# Reshaping a nanobody against a DUF995 protein

The target is a DUF995 domain-containing protein from Hyphomicrobiales: MRRVALIFAAAIAAFTTASAAEKAMTGTQLTELLSGGITIKLGGPGMGYSGELVLTADGKGKGEAKTEDGKNTFVLEGMWEVKGDTFCRRWAAFDDGKEVCETWIIIEPNKVRVAVDGKDVGVNSWD

The starting binder is a 123-residue nanobody: QVQLVESGGGLVQAGGSLRLSCAASGRTSSINIMGWFRQAPGKERESVAAIFLKNGGTHYADSVKGRFTISRDNSKNTVYLQMNSLKPEDTAVYYCAASHSYFSIKENQYAYWGQGTQVTVSS

A model of the two together, with the target as the first chain:
């Protein structure tokens, strides 16, 4: 008598839930947010740094950031402009004063992660 | 578009010293932070030291403060890790890393990584 063991392979259907993709702010959204002037919070708790950046409607920016350990302070000063779907700026103390364009990717209604050349460089938020 | 090459690793007795070098090449003008990380066998990679290239500010892990010094050359294309009073616990592969971030030394902000150099500290 041969006993045939029927092995029932239960097919577990793998349910993959697609996370909503984070979306970069458009130039229209950037202009609506920034063109009248705004104070931007830089970093924050758990980010390794914190600071503020004041953007004025005349295209100037001035700000300061500090590392969490309080040992390093950085001054931001220069010009900004929305170009296409990016925030572009020239800070005197960084990048030899050259223009850098950032993508602002929405992670909360008033909070973005910031990317340059596809690499995360920080977090910005506002009240 | 940035390449990092470490050198200076090797075998050293406990209490000894080593100096690691990291040469950056390619499009380095937008690199603002360079750092050293290490990974011992079976352990997670950890931060060791970082330098802010614009102002020379530094940061160190607590386990290396007072023993290790990060520095840079005048061109800012090369950074160094001077490791003094070495302990067997310092045995690891040491990685150089570079970041576009102005302010954050968090590991996930480093865009470019070297191949690593082995440091072995014998008792």
């Amino acid at each position: 008598m041969r006993r045939v063991a029927l092995i029932f392979a239960a097919a577990i259907a793998a349910f993959t839930t697609a996370s909503a993709a984070e979306k970069a702010m458009t130039g229209t959204q950037l202009t609506e947010l920034l063109s009248g002037g705004i104070t931007i919070k830089l970093g924050g708790p758990g980010m390794g740094y914190s600071g503020e950046l004041v953007l004025t409607a005349d295209g100037k920016g001035k700000g300061e950031a500090k590392t969490e350990d309080g040992k390093n302070t950085f001054v931001l000063e220069g010009m900004w402009e929305v170009k296409g779907d990016t925030f572009c700026r020239r800070w005197a103390a960084f990048d030899d004063g050259k223009e850098v364009c950032e993508t602002w990717i929405i992670i909360e209604p008033n909070k973005v992660r910031v990317a340059v050349d596809g690499k995360d460089v920080g977090v910005n938020s506002w009240d | 578009q940035v390449q990092l090459v470490e050198s200076g690793g090797g075998l050293v007795q406990a209490g000894g010293s080593l100096r690691l070098s990291c040469a950056a090449s390619g499009r380095t003008s937008s690199i603002n932070i360079m750092g050293w990380f290490r990974q011992a066998p079976g352990k997670e990679r950890e931060s060791v030291a970082a330098i802010f290239l614009k102002n020379g500010g530094t940061h160190y892990a607590d386990s290396v403060k007072g023993r290790f010094t990060i520095s840079r050359d005048n061109s800012k294309n090369t950074v160094y890790l001077q490791m003094n009073s070495l302990k067997p616990e310092d045995t690891a592969v040491y990685y150089c890393a570079a970041s576009h971030s102005y302010f954050s030394i968090k590991e996930n902000q480093y865009a470019y990584w070297g191949q690593g150099t082995q440091v072995t500290v014998s008792s």

The site spans target strands carrying Tyr49, Phe74, Leu76 and Val121, plus loops bearing Met47, Phe94 and Asp95. The nanobody initially meets it through CDR2 and CDR3. Numbering is sequential along each chain, not an antibody scheme.

Every structure and every rise or fall in binding here is computed, and none has been measured. Each round is compared with the parent, the best design so far.

## Round 1: Phe103→Asn

Predicted affinity is lower with Phe103→Asn, in CDR3. The parent's ring lies against the target's Tyr49, Ala65, Phe74, Leu76 and Phe94, a largely hydrophobic patch. A short, polar amide probably covers it poorly, though the variant's placement is too uncertain to inspect.

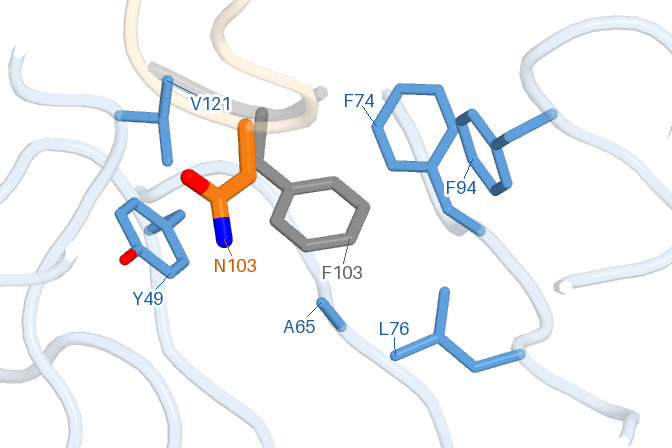
Phe103→Asn laid onto the parent's pose near the target's Tyr49, Phe74 and Leu76, with the old side chain gray, the new one orange and target residues blue. Each close-up shows one of several predicted models, with close polar atoms joined by dashes; the description keeps to bonds found in a majority of the models.

## Round 2: Tyr102→Asn

Tyr102→Asn, also in CDR3, makes predicted affinity much higher and becomes the parent. Tyrosine hydrogen-bonded to the target's Arg89 and Asp95 and leaned on Arg89 and Phe94. Asparagine keeps only the Phe94 contact.

Meanwhile, the binder's Asn32 gains hydrogen bonds to Asp95's backbone and side chain, and its His100 reaches the target's Val116, although its Asn55 leaves Phe74. The benefit may come from this new pairing with Asp95.

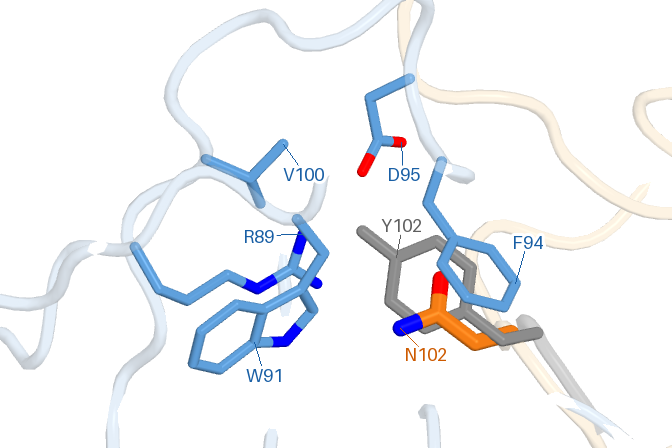
Tyr102→Asn beside the target's Arg89, Phe94 and Asp95.

## Round 3: His100→Ile

With His100→Ile in CDR3, predicted affinity is far lower. Isoleucine retains histidine's contacts with the target's Val116 and Lys119 and adds Val121. However, the binder's Asn32 loses its bonds to Asp95, and its Phe103 loses a contact the parent makes with Leu42. The branched side chain may disturb how the loops sit.

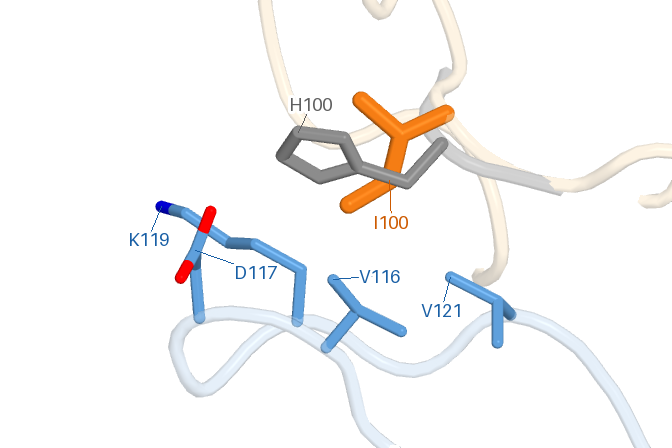
His100→Ile near the target's Val116, Lys119 and Val121.

## Round 4: Phe103→Tyr

Phe103→Tyr leaves predicted affinity much lower. It adds only a hydroxyl to the CDR3 ring, yet no reliable binding arrangement emerges. The hydrophobic patch around the target's Leu42, Phe74 and Leu76 may offer that group no suitably placed partner.

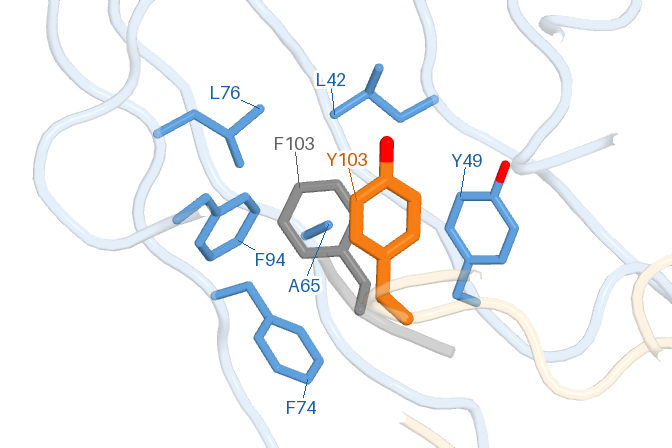
Phe103→Tyr among the target's Leu42, Tyr49, Phe74 and Leu76.

## Round 5: Asn102→Leu/Ser104→Lys

The CDR3 pair Asn102→Leu/Ser104→Lys gives sharply lower predicted affinity. Leucine adds the target's Arg89 to the Phe94 contact, while lysine stays on Tyr49 and forms a salt bridge with Asp120.

Elsewhere, the binder's Phe103 loses Leu42, its Lys106 leaves Met47, and its Gln109 drops a hydrogen bond to Val121's backbone. These losses may outweigh the gains, but neither change can be blamed alone.

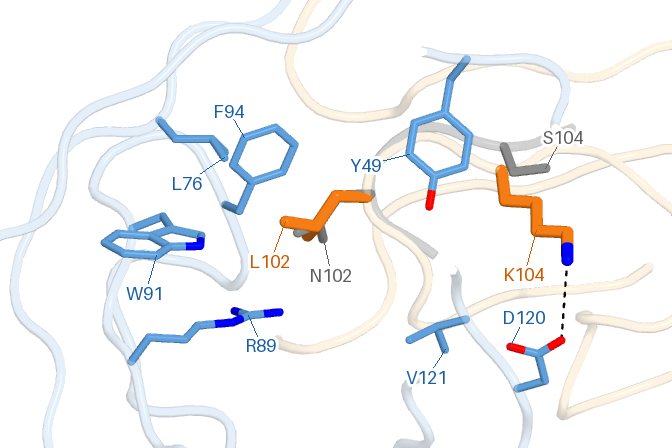
Asn102→Leu/Ser104→Lys with the target's Tyr49, Arg89, Phe94 and Asp120.

## Round 6: Thr58→Asn/Phe103→His

Predicted affinity is far lower for Thr58→Asn/Phe103→His, and the variant cannot be placed with confidence. In CDR2, threonine only grazed the target's Asn72. Putting a smaller, more polar ring on the hydrophobic patch at 103 seems the likelier cause, although the changes are not separated.

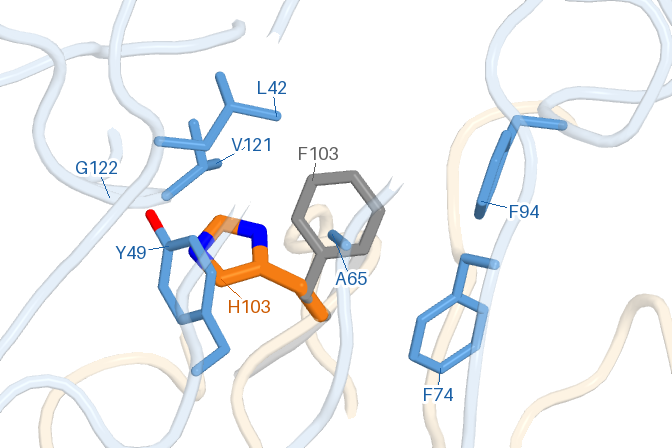
Phe103→His laid onto the parent's pose near the target's Leu42, Tyr49 and Phe74.

## Round 7: Ser104→Asn

Ser104→Asn in CDR3 yields much lower predicted affinity. Asparagine keeps serine's contact with the target's Tyr49 and adds a hydrogen bond to Met47's backbone. But the binder's Phe103 loses Leu42, as it did in the variant with lysine here. A larger residue at 104 may nudge its aromatic neighbor out of position.

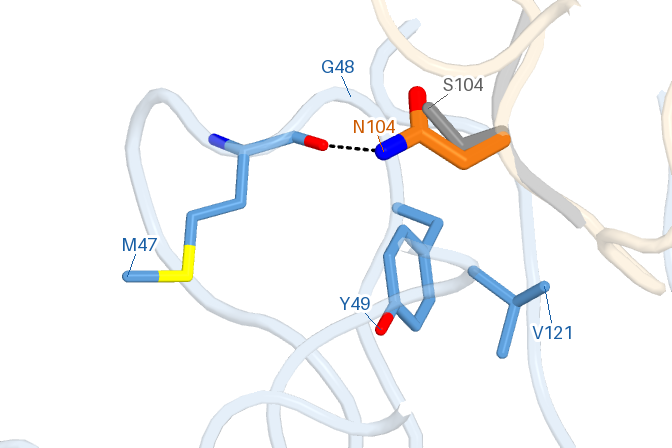
Ser104→Asn next to the target's Met47, Gly48 and Tyr49.

## Round 8: Phe52→Tyr/Asn102→Pro

Together, Phe52→Tyr/Asn102→Pro send predicted affinity far lower. In CDR2, tyrosine meets the same target residues as phenylalanine: Thr67, Asn72 and Phe74. Proline still touches Phe94, and the binder's Ser29 picks up Asp96. These contacts do not explain the drop, though proline could restrict CDR3's backbone unfavorably.

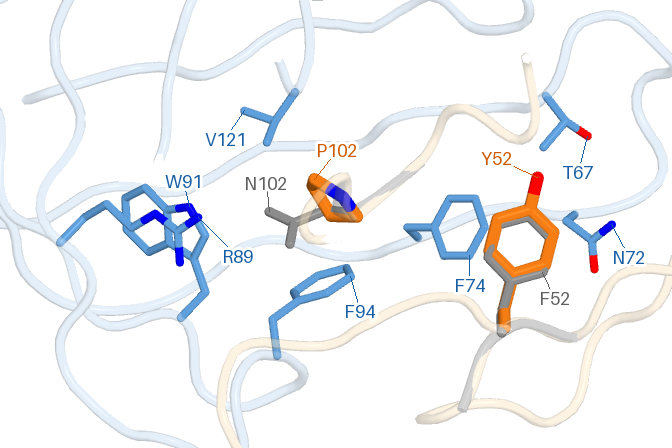
Phe52→Tyr/Asn102→Pro with the target's Thr67, Asn72, Phe74 and Phe94.

## Round 9: Asn32→Arg/Phe52→Thr

For Asn32→Arg/Phe52→Thr, predicted affinity is much lower and the binding geometry is unresolved. The pair replaces both the CDR1 amide that bonds to the target's Asp95 and the CDR2 ring that covers Phe74. Either loss could matter.

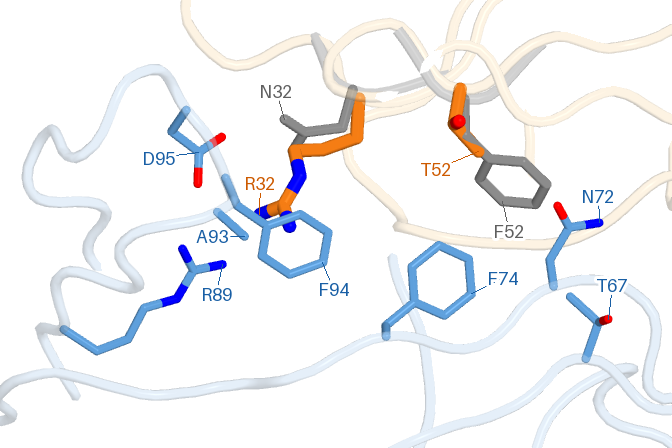
Asn32→Arg/Phe52→Thr laid onto the parent's pose near the target's Phe74, Phe94 and Asp95.

## Round 10: Ser101→Lys

Ser101→Lys in CDR3 brings far lower predicted affinity. Serine sits against the target's Val121 and hydrogen-bonds to its backbone. A long side chain may not fit so close to the strand, but there is no dependable model of the variant complex to check.

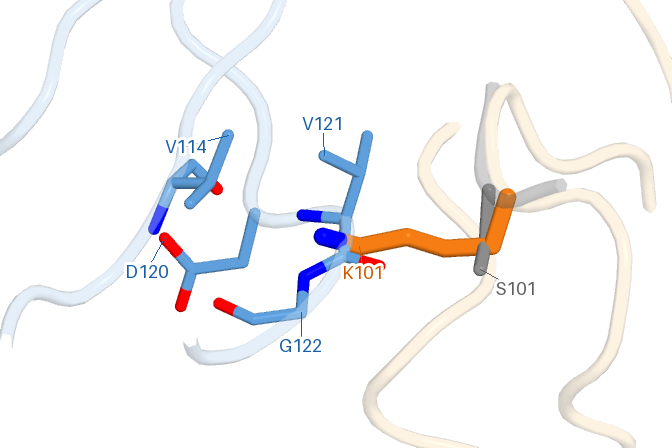
Ser101→Lys laid onto the parent's pose beside the target's Asp120, Val121 and Gly122.

## Round 11: Ala111→Trp

Predicted affinity ends up much lower with Ala111→Trp, late in CDR3. Alanine rested on the target's Lys119, whereas tryptophan lies against Asp120. Despite new contacts with Phe74 and Gly48, the binder loses its Asn32 bonds to Asp95 and its His100 contact with Val116. Accommodating the bulky ring apparently has distant costs.

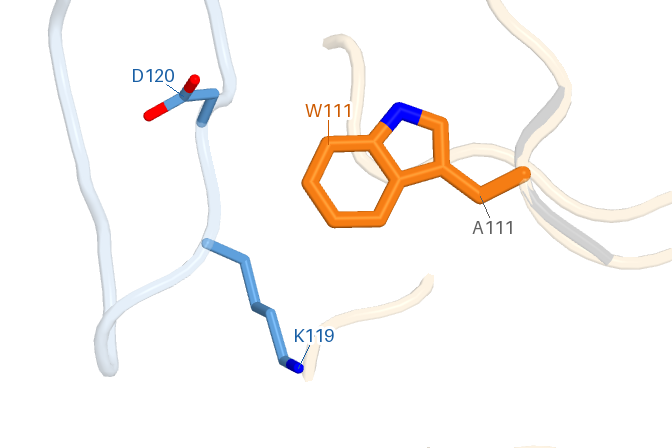
Ala111→Trp near the target's Lys119 and Asp120, with the parent laid onto the variant's pose.

## Round 12: Ser29→Phe

Ser29→Phe in CDR1 gives higher predicted affinity and is carried forward. Serine touched the target's Lys98, while phenylalanine lies against both Lys98 and Asp95. Charged residues have nonpolar stretches too, and the ring probably covers these without disturbing the rest of the interface.

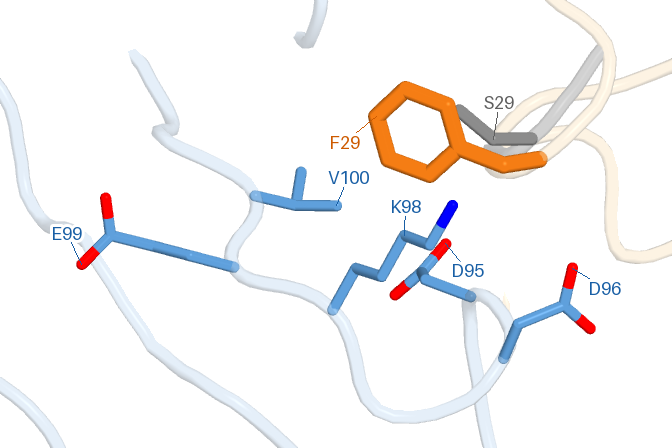
Ser29→Phe beside the target's Asp95, Asp96 and Lys98.

## Round 13: Asn32→Arg/Tyr112→Met

Asn32→Arg/Tyr112→Met results in far lower predicted affinity. Arginine trades asparagine's hydrogen bonds for a salt bridge with the target's Asp95 and reaches Val121, but it also approaches the like-charged Arg89. In CDR3, tyrosine had brushed Lys119, and methionine finds no lasting partner.

The nanobody shifts, gaining a salt bridge to the target's Lys71 while its Phe29 and His100 lose their contacts. Arginine at 32 is suspect in both variants containing it, but is never tested alone.

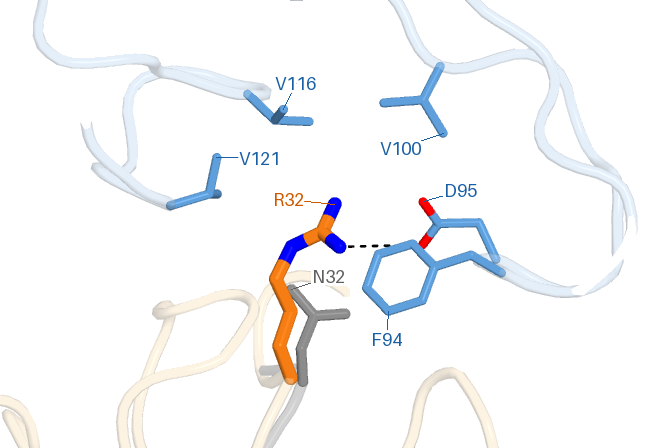
Asn32→Arg near the target's Phe94, Asp95 and Val121, with the parent laid onto the variant's pose.

## Round 14: Thr58→Tyr/Gln109→His

Predicted affinity is higher with Thr58→Tyr/Gln109→His, and the pair joins the parent. CDR2 position 58, previously just skimming the target's Asn72, now hydrogen-bonds to it through its own backbone. In CDR3, histidine keeps glutamine's contacts with Asp120 and Val121 but gives up a bond to Gly122's backbone.

The binder's Asn108 also gains a backbone hydrogen bond to Lys119, and its Asn55 returns to Phe74. Both loops may be better seated, so the credit stays with the pair.

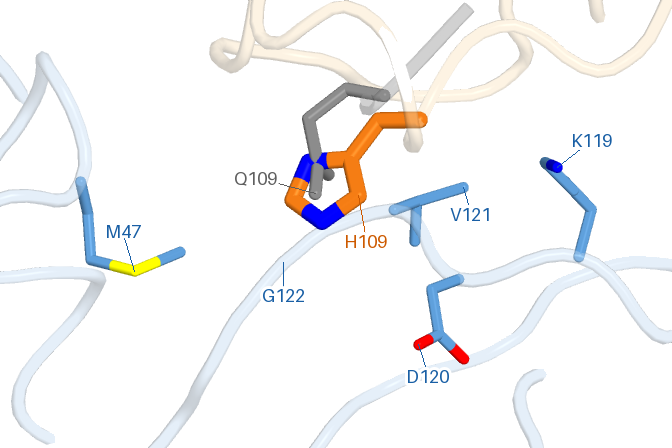
Gln109→His alongside the target's Lys119, Asp120, Val121 and Gly122.

## Round 15: Phe52→Trp/Phe103→Trp

Enlarging two rings with Phe52→Trp/Phe103→Trp makes predicted affinity lower. Trp52 keeps the target's Thr67, Asn72 and Phe74. Trp103 covers most of the hydrophobic patch and hydrogen-bonds to Tyr49, but lets go of Phe94. The larger rings seem to fit less well, though their separate effects are unknown.

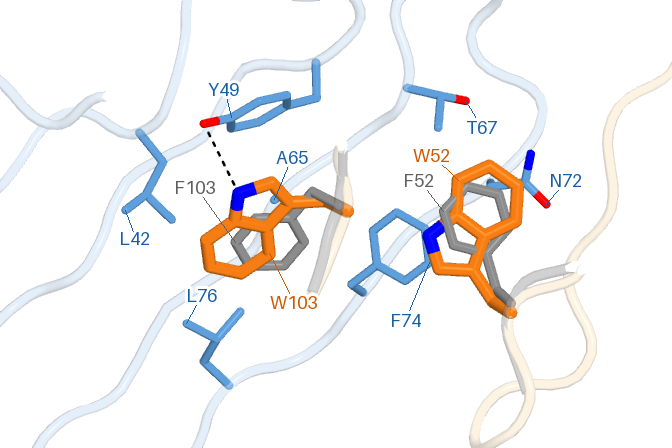
Phe52→Trp/Phe103→Trp with the target's Tyr49, Thr67, Phe74 and Leu76.

## Round 16: His109→Ala

After His109→Ala in CDR3, predicted affinity is much lower. Histidine lay across the target's Asp120 and Val121, while alanine scarcely reaches Asp120. The binder's Asn108 also loses its bond to Lys119. A substantial side chain here probably both covers the strand and steadies the neighboring backbone.

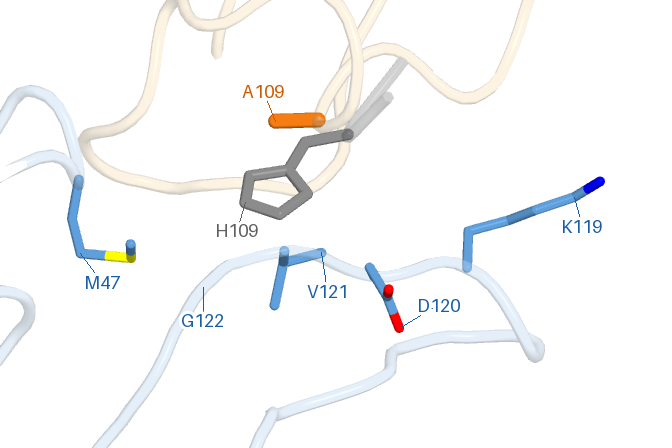
His109→Ala near the target's Lys119, Asp120 and Val121.

## Round 17: Asn102→Met/Lys106→Gly

Predicted affinity is about the same with Asn102→Met/Lys106→Gly, both in CDR3, so the parent stays. Methionine extends beyond the target's Phe94 to Leu76, Arg89 and Trp91, while glycine gives up lysine's contact with Met47. Gain and loss may cancel. Position 102 can evidently hold a long, flexible side chain, at least in this combination.

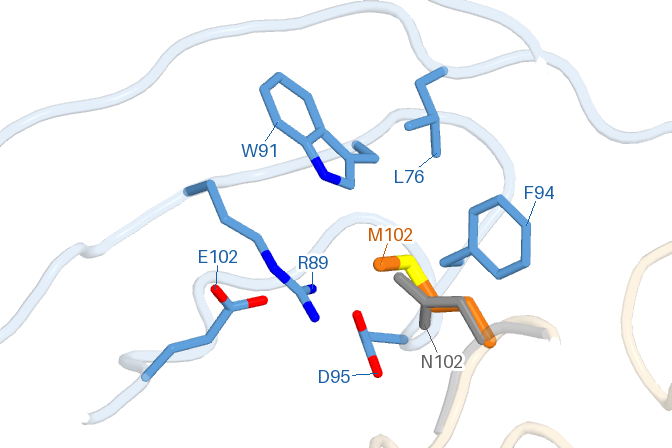
Asn102→Met among the target's Leu76, Arg89, Trp91 and Phe94.

## Round 18: Ser101→Tyr

Ser101→Tyr in CDR3 leads to lower predicted affinity. The ring spreads over the target's Asp120, Val121 and Gly122, but serine's hydrogen bond to Val121's backbone is gone. The nanobody moves, pulling its Phe29 off Asp95 and Lys98 and its Asn32 off Phe94. As with lysine, extra bulk seems unwelcome here.

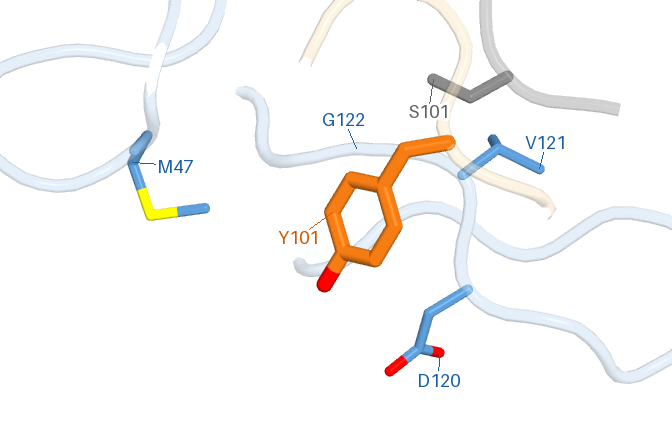
Ser101→Tyr beside the target's Asp120, Val121 and Gly122.

## The resulting design

The best design comes from round 14 and carries Ser29→Phe/Thr58→Tyr/Tyr102→Asn/Gln109→His. Its predicted affinity is far higher than the starting nanobody's, and its interface is modelled with confidence.

Its sequence is: QVQLVESGGGLVQAGGSLRLSCAASGRTFSINIMGWFRQAPGKERESVAAIFLKNGGYHYADSVKGRFTISRDNSKNTVYLQMNSLKPEDTAVYYCAASHSNFSIKENHYAYWGQGTQVTVSS

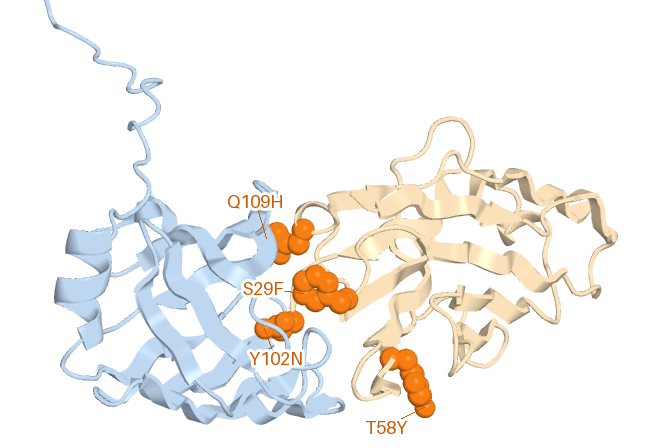
The final complex, with the target pale blue, the binder pale orange and side chains that differ from the start as orange spheres.

## What this target wants

The predictions favor phenylalanine at binder position 103, on the hydrophobic patch formed by the target's Leu42, Tyr49, Ala65, Phe74, Leu76 and Phe94. Nearby, they favor small serines at 101, bonded to Val121's backbone, and at 104, against Tyr49. At 102, asparagine is preferred to tyrosine, with methionine a possible alternative.

Around that center, the favored binder meets the target's Asp95 with Asn32's amide and Phe29's ring. Its His100 rests on Val116, a small Ala111 on Lys119, and a sizable residue such as His109 on Asp120 and Val121. Phe52 and Tyr58 face the target's Asn72 region, though neither is tested alone.

The computed results argue against more polar groups at 103, bulk at 101, 104 or 111, isoleucine at 100, trimming 109, and probably arginine at 32. Above all, they discourage buying a new salt bridge, hydrogen bond or hydrophobic contact at the cost of Phe103's fit or Asn32's hold on the target's Asp95.